User: The target is a DUF4346 domain-containing protein from Thermoplasmata.

Target sequence: MVDKEVPLIKAKKTPQKDVILDSNGFFVIELDKNKKEIRVEYYSNVYKENRIVTGILEKIFTGNKADSLCDTILKNVPNLLPSHYMYLGRELQKAQYSLEKNTKYVQGGC

Starting minibinder: SEEERRRVREVVRYLIEIFENYPSMSDSEKFGARFLLIAVARSIFSDAARKFLASKIASPEEVIELLKKEFGL

Here is the predicted structure of the unmutated complex.
């Protein structure tokens, strides 16, 4: 639970001052090693008293190649900020490498 | 509009900083940088610039030079 929500929320709150963040939603990225796939979930933000309290799952993307997933996300999730694209590209490529090497993937980790 | 031009210049400065640091990036960070460039290029570059960037041959130095030339930086 924590990794699924915290990395994207932390990325939105990361002191990356040259990035304009939109509060539309966040991504959760996991490996499904049984299916040999990367799973990407896009959640829309739910606000209470001007704070994000949870997310509603809007879209699921699966695949084993970062470039295909990135292209699909670009076509199907509107209004992403530059930091979202940089973050997604980096994390999906890390996930692909972890899938190929059969190693653990942790979103936002090393 | 003036606000739109300011936003474009902010994105361009962000891209320049990213590509200035590109040689020191991990492979995954390099992929992220190029994905960002592709995602943004459709809305802020001329047709000729988009075609060049889509070639996959562009070095980080060539990307920086194009950005500076197109936006007067």
């Amino acid at each position: 639970m924590v990794d699924k929500e915290v990395p994207l929320i932390k990325a939105k709150k990361t002191p990356q001052k040259d990035v304009i963040l939109d509060s539309n939603g966040f991504f959760v990225i996991e490996l499904d090693k049984n299916k040999k796939e990367i799973r990407v979930e896009y959640y829309s933000n739910v606000y209470k008293e001007n704070r994000i309290v949870t997310g509603i799952l809007e879209k699921i993307f699966t695949g084993n190649k970062a470039d295909s997933l990135c292209d699909t996300i670009l076509k199907n999730v509107p209004n992403l900020l530059p930091s979202h694209y940089m973050y997604l590209g980096r994390e999906l490529q890390k996930a692909q490498y972890s899938l190929e090497k059969n190693t653990k993937y942790v979103q936002g980790g090393c | 509009s003036e606000e739109e031009r300011r936003r474009v210049r902010e994105v361009v400065r962000y891209l320049i900083e990213i590509f200035e640091n590109y040689p020191s990036m991990s492979d995954s960070e390099k992929f992220g940088a190029r994905f960002l460039l592709i995602a943004v290029a459709r809305s802020i570059f001329s047709d000729a610039a988009r075609k060049f960037l889509a070639s996959k041959i562009a070095s980080p130095e060539e990307v920086i030079e194009l950005l500076k030339k197109e936006f007067g930086l």

Reply: All structures and binding outcomes here are computed predictions, not measurements.

User: The first step mutates the binder with E17G and A48S. Which binds more tightly, this variant or the start?

Reply: Neither; they are predicted to be about equivalent, so the start is kept. Position 17 in helix 1 and position 48 in helix 3 make no lasting target contact before or after.

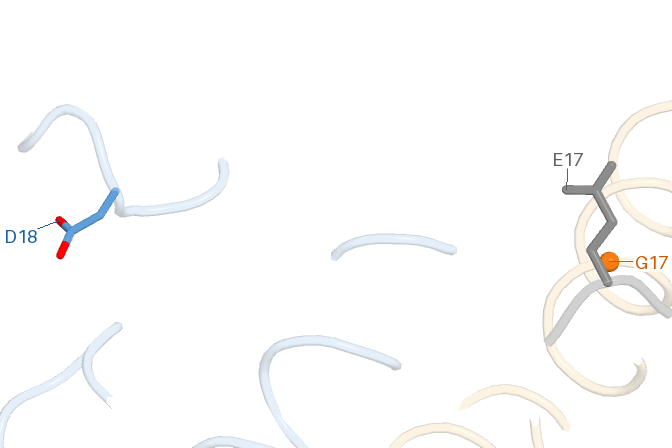
E17G is shown with target D18, with old side chains gray, new ones orange and target residues blue. These views use one predicted model apiece and draw its polar contacts as dashes; the description keeps to bonds found in a majority of the models.

User: Do D27I, S28K and L36I make the binder less effective?

Reply: Yes, far less, with no reliable pose predicted. In the original helix 2, D27 grazes target Y97, S28 fits against target R90, Q93 and K94, and L36 covers target P82, Y85 and M86. Lysine may crowd and repel that basic patch, though its effect is not isolated.

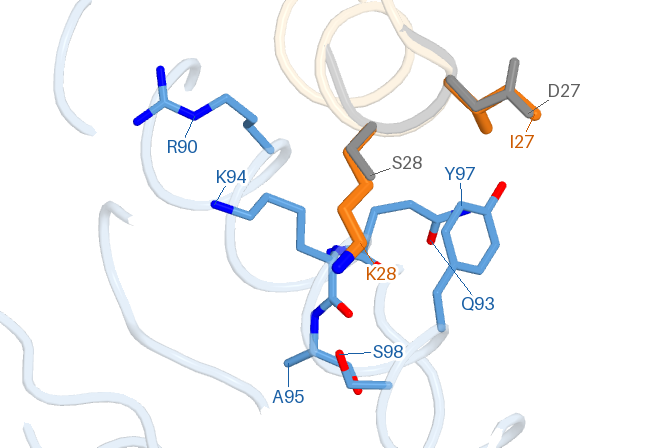
S28K and D27I are overlaid on the earlier pose beside target R90, K94 and Y97.

User: Is complex formation favored or disfavored by F35H and L36D?

Reply: Strongly disfavored in the model, which cannot place the binder confidently. F35 ordinarily lies against target C70, L74, Y85 and G89, next to binder L36. Polar replacements probably suit this largely nonpolar surface poorly.

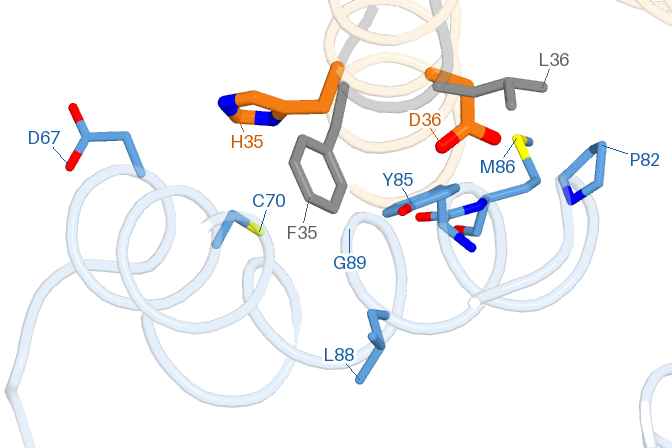
F35H and L36D are overlaid on the earlier pose near target C70, Y85 and M86.

User: Are E17D, E29D and A33L favorable for binding?

Reply: They are predicted to be very unfavorable. Position 17 stays uninvolved, while in helix 2, D29 gains a salt bridge to target R90 and L33 meets target M86 as alanine did. Binder Y14, I18 and F35 gain packing, and A39 loses target L74. These contacts do not explain so large a drop.

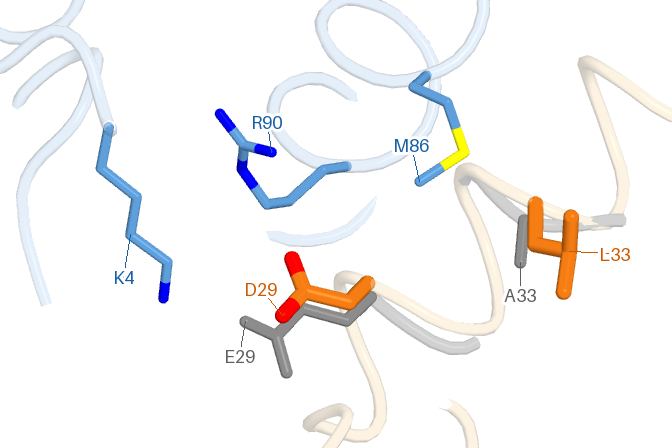
E29D and A33L are shown with target M86 and R90.

User: What is the expected outcome of E17G, S28A and E29D?

Reply: Probably diminished binding. G17 makes no steady contact, A28 keeps serine's partners, and D29 forms a salt bridge with target R90. The cause is unclear, although both steps containing E29D lose ground.

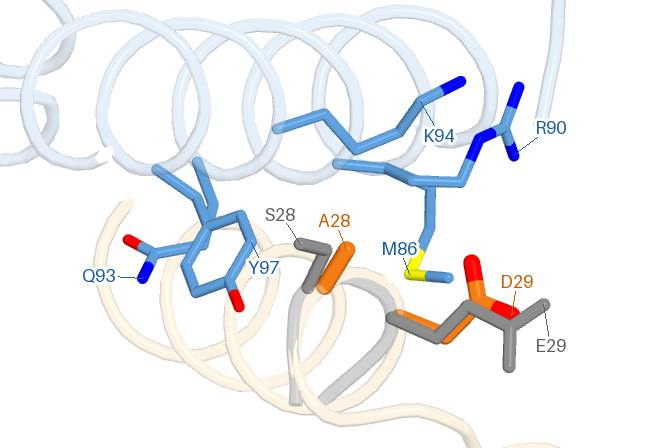
S28A and E29D are shown with target R90, Q93 and K94.

User: Which binds more tightly, a Y14Q and A39V variant or the best design so far?

Reply: The best design so far, still the start, by a wide predicted margin. Its Y14, in helix 1, rests on target P82, and its A39, in helix 2, on target L74 and Y85. The variant has no dependable pose, perhaps through losing the ring or crowding alanine's space.

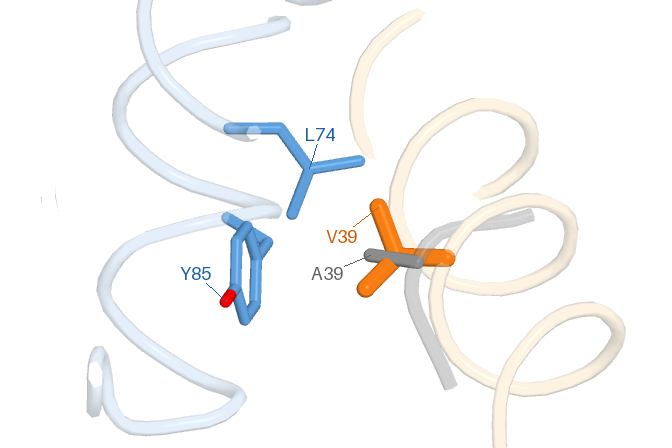
A39V is shown with target L74 and Y85.

User: Do I38R and S43N make the binder less effective?

Reply: No, it is predicted to be more effective, and both helix 2 mutations carry forward. I38 had no steady partner, whereas R38 forms salt bridges with target D67 and D71. Position 43 stays out of contact, so pairing arginine with these acids is the likelier cause. Binder Y14 also picks up target S83.

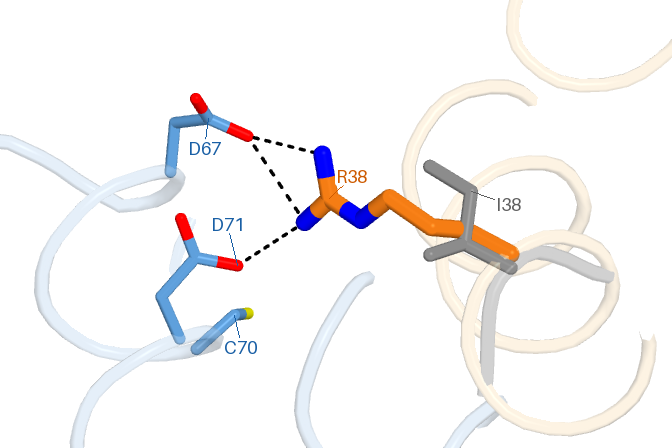
I38R is shown with target D67, C70 and D71.

User: Do S28R and F35L favor or disfavor complex formation?

Reply: They are predicted to disfavor it heavily, leaving no trustworthy pose. Arginine puts a long, positive side chain beside target R90 and K94, while leucine removes the ring lying on target C70, Y85 and G89. Either could be responsible.

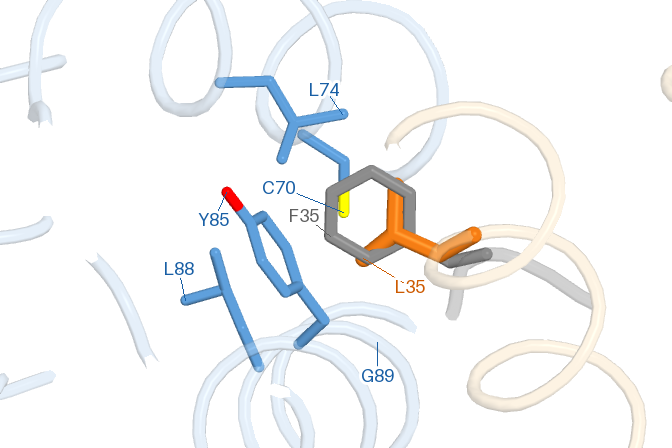
F35L is shown with target C70, Y85 and G89.

User: Are V11I, F31L and F35W favorable or unfavorable?

Reply: Highly unfavorable, with no convincing complex predicted. V11 in helix 1 touched target P82, and F31 in helix 2 sat against target A66, D67, G89 and Q93. Reshaping both F31 and F35 may spoil their close fit around target G89.

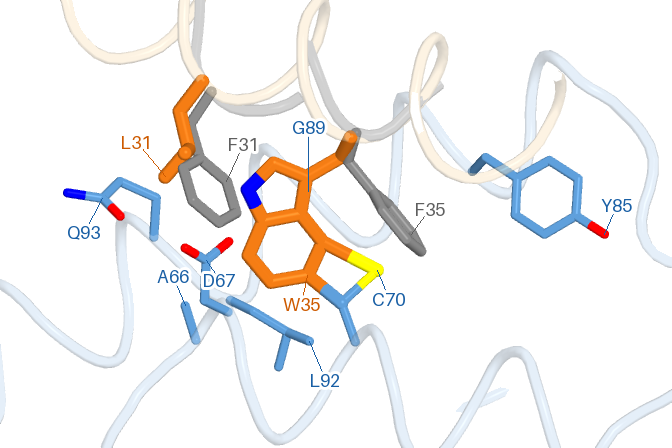
F35W and F31L are shown with target A66, C70, Y85 and G89.

User: What is expected from Y14F, D27L and G32K?

Reply: Probably much weaker binding, and the pose is uncertain. Y14 contacted target P82 and S83, and D27 skimmed target Y97. G32, in helix 2, brushed target Y85, M86, G89 and R90, where there may be no room for lysine.

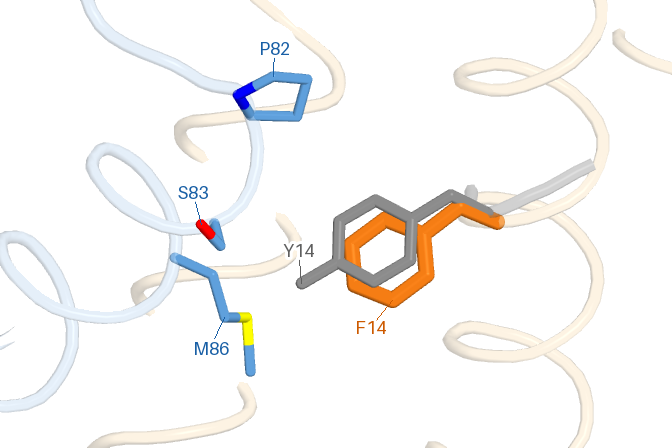
Y14F is overlaid on the earlier pose with target P82, S83 and M86.

User: Compare an E29Y and F35S variant with the best design so far. Which binds more tightly?

Reply: The best design so far is predicted to bind far more tightly, and the variant finds no clear pose. E29 leaned on target R90, and serine probably cannot cover the surface F35 occupied on target C70, Y85 and G89.

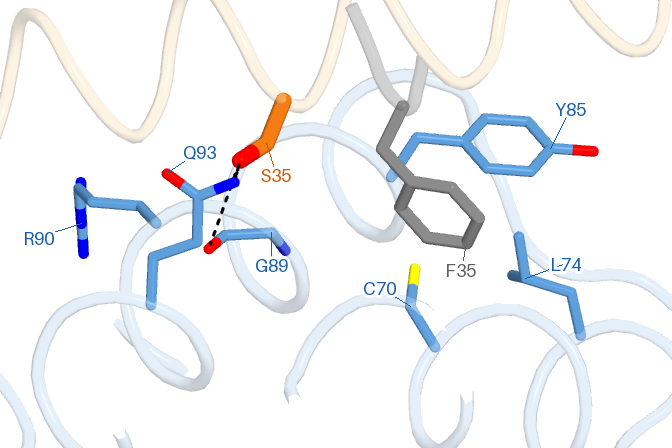
F35S is shown with target C70, Y85 and G89.

User: Do S28E, A33P and F35Y render the binder less effective?

Reply: Yes, much less in the prediction, which gives no reliable placement. Proline may distort helix 2 where A33 met target M86, and glutamate may be too large for serine's spot by target Q93. The tyrosine's own effect cannot be separated.

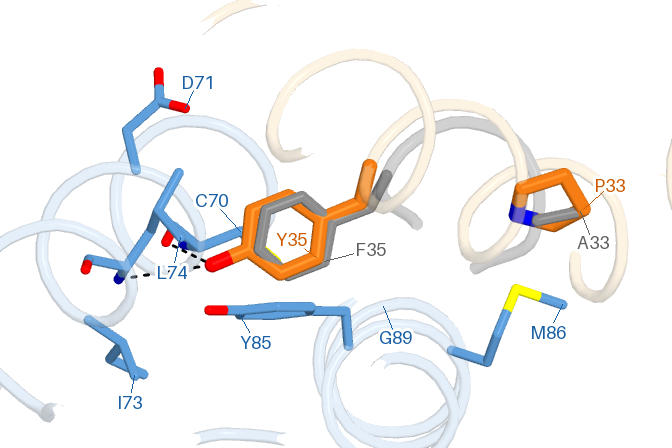
F35Y and A33P are shown with target C70, Y85 and M86.

User: Is complex formation favored by M25N, S28P and G32D?

Reply: It is computed to be sharply disfavored, without a settled pose. The loop residue M25 had rested on target M86. Losing that nonpolar contact, constraining the backbone at 28 or forcing aspartate into glycine's narrow space could each contribute.

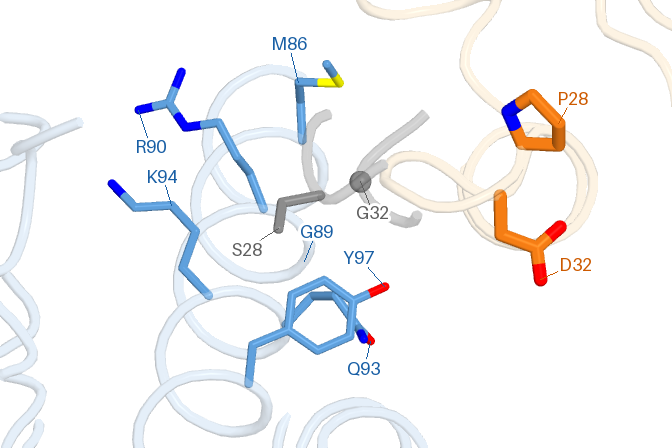
S28P and G32D are overlaid on the earlier pose near target M86, G89 and R90.

User: State whether F31N with A39V is favorable for binding.

Reply: Very unfavorable, with no well-defined complex predicted. Asparagine removes the ring against target A66 and G89, while valine adds bulk by target L74 and Y85. Both steps containing A39V fare badly, but neither isolates it.

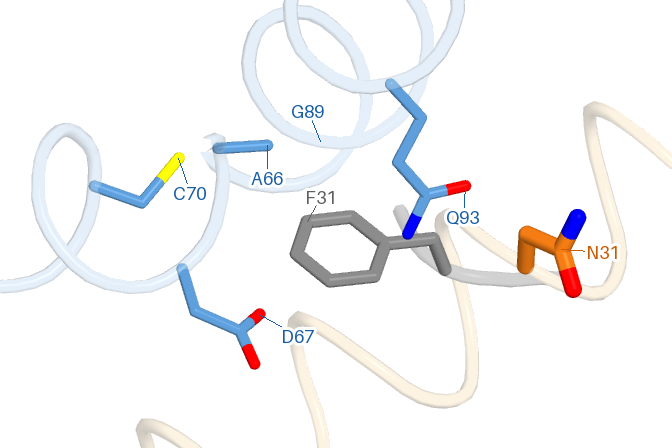
F31N is shown with target A66, D67, G89 and Q93.

User: What outcome is expected for V11N, F31Y and R42S?

Reply: Probably reduced binding. Y31 keeps the ring's packing and adds hydrogen bonds to target D67, including its backbone. However, N11 only grazes target P82, and S42 in helix 2 loses arginine's contact with target L74. The lost packing may outweigh the new bonds.

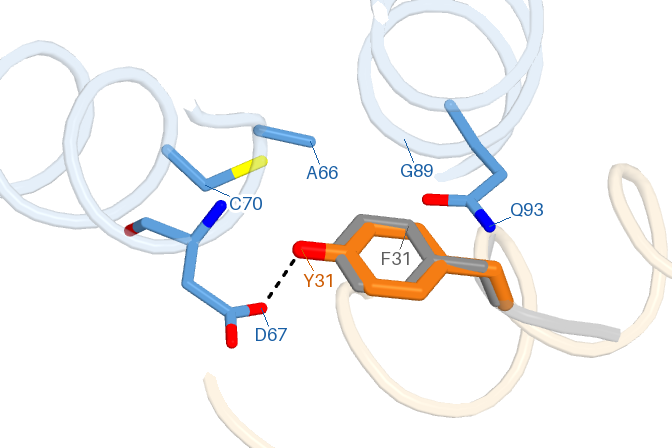
F31Y is shown with target A66, D67 and Q93.

User: Which holds the target more tightly, an S28D and E29G variant or the best design so far?

Reply: The best design so far, according to the prediction. D28 loses target Q93, and G29 hardly reaches target R90. Despite gains at binder F31, F35 and R38, packing is lost at Y14, M25 and A39, suggesting a less snug fit overall.

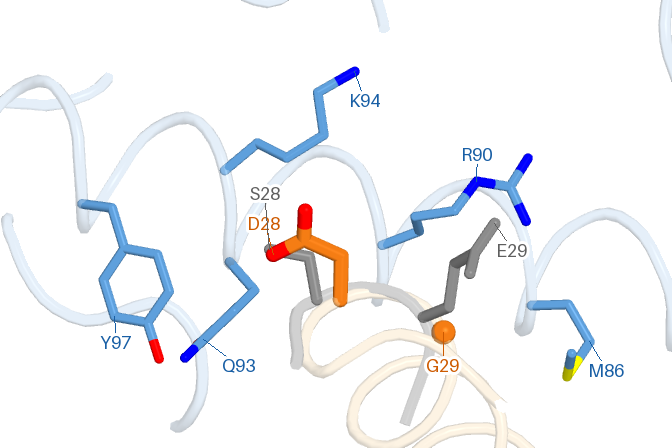
S28D and E29G are shown with target R90, Q93 and K94.

User: Do V12A, F35Y and L36A make the binder less effective?

Reply: No, predicted binding improves, and all three carry forward. Y35 retains the ring's contacts, reaches target L74 and hydrogen-bonds to the backbone of target C70. A36 keeps target Y85 and M86 but gives up P82, which binder V40 now touches. Binder F31 gains target C70, while position 12 in helix 1 stays uninvolved. The hydroxyl and a smaller neighbor may together seat helix 2 better, though no mutation earns sole credit.

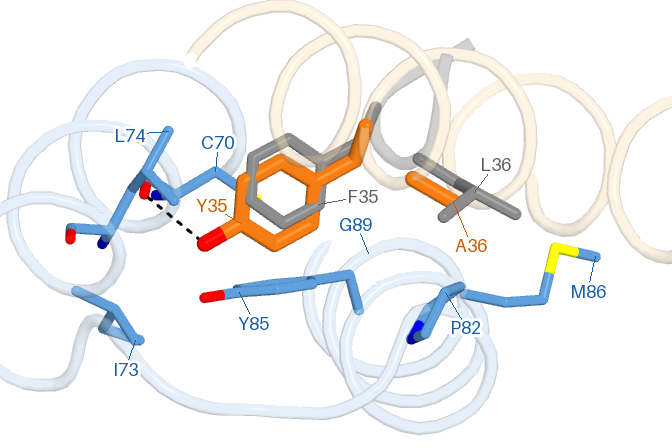
F35Y and L36A are shown with target C70, L74, P82 and Y85.

User: Do V40S and I44Y favor or disfavor the complex?

Reply: Neither; predicted binding is about unchanged, and these helix 2 mutations are not kept. S40 has only a faint contact with target P82, and position 44 still has no steady partner. In possible compensation, binder Y35 meets target L88, and N43 hydrogen-bonds to the backbone of target P78.

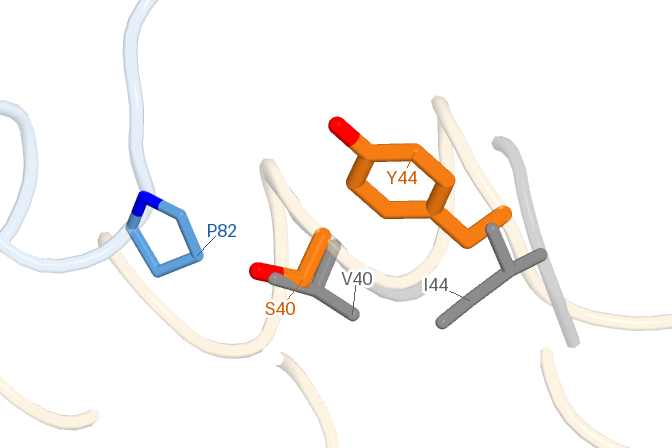
V40S and I44Y are shown with target P82.

User: Are Y35W, A39G and R42F favorable or unfavorable?

Reply: Unfavorable in the model, so they are dropped. W35 lies on target C70, D71 and L74, losing the hydrogen bond and its packing with Y85 and G89. G39 scarcely reaches target L74 and Y85, and F42 loses L74. Each loss plausibly contributes.

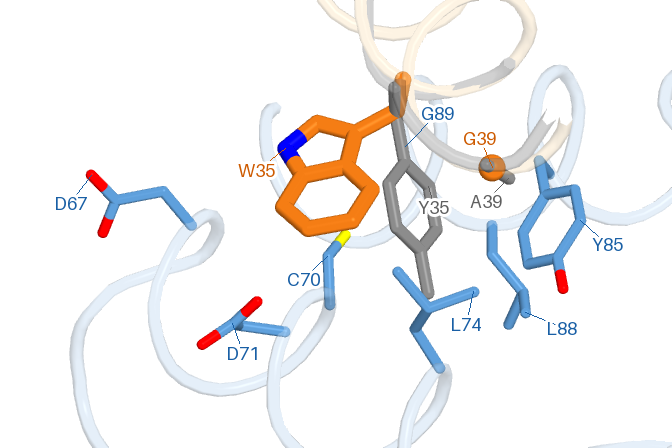
Y35W and A39G are shown with target C70, D71, L74 and Y85.

User: Which design is best overall?

Reply: The one carrying V12A, F35Y, L36A, I38R and S43N. It is predicted to bind far better than the start, with a confidently modelled interface.

Final sequence: SEEERRRVREVARYLIEIFENYPSMSDSEKFGARYALRAVARNIFSDAARKFLASKIASPEEVIELLKKEFGL

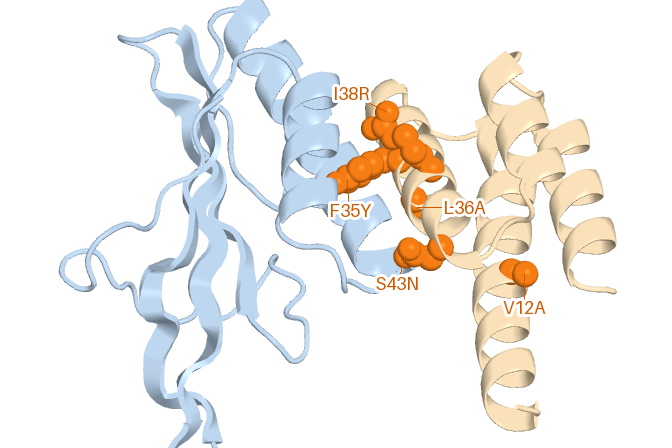
The final complex shows the target in pale blue, the binder in pale orange and the mutated side chains as orange spheres.

User: What does this target want from a binder?

Reply: The predictions favor a helix that lays aromatic rings around target C70 and G89: phenylalanine at binder position 31 and tyrosine at 35, bonded to the target backbone. They also favor arginine at 38, facing target D67 and D71. Small binder residues S28, G32, A36 and A39 appear to allow a close approach. Around them, binder V11, Y14 and V40 cover target P82, while M25, E29 and R42 rest on target M86, R90 and L74, respectively.

Because the mutations come in groups, the cautions are inferences. The predictions argue against charge or bulk at binder positions 28 and 32, proline in helix 2, losing the ring at 31 or 35, tryptophan at 35, and valine or glycine at 39. An added salt bridge or hydrogen bond does not guarantee better predicted binding, particularly when packing is lost elsewhere.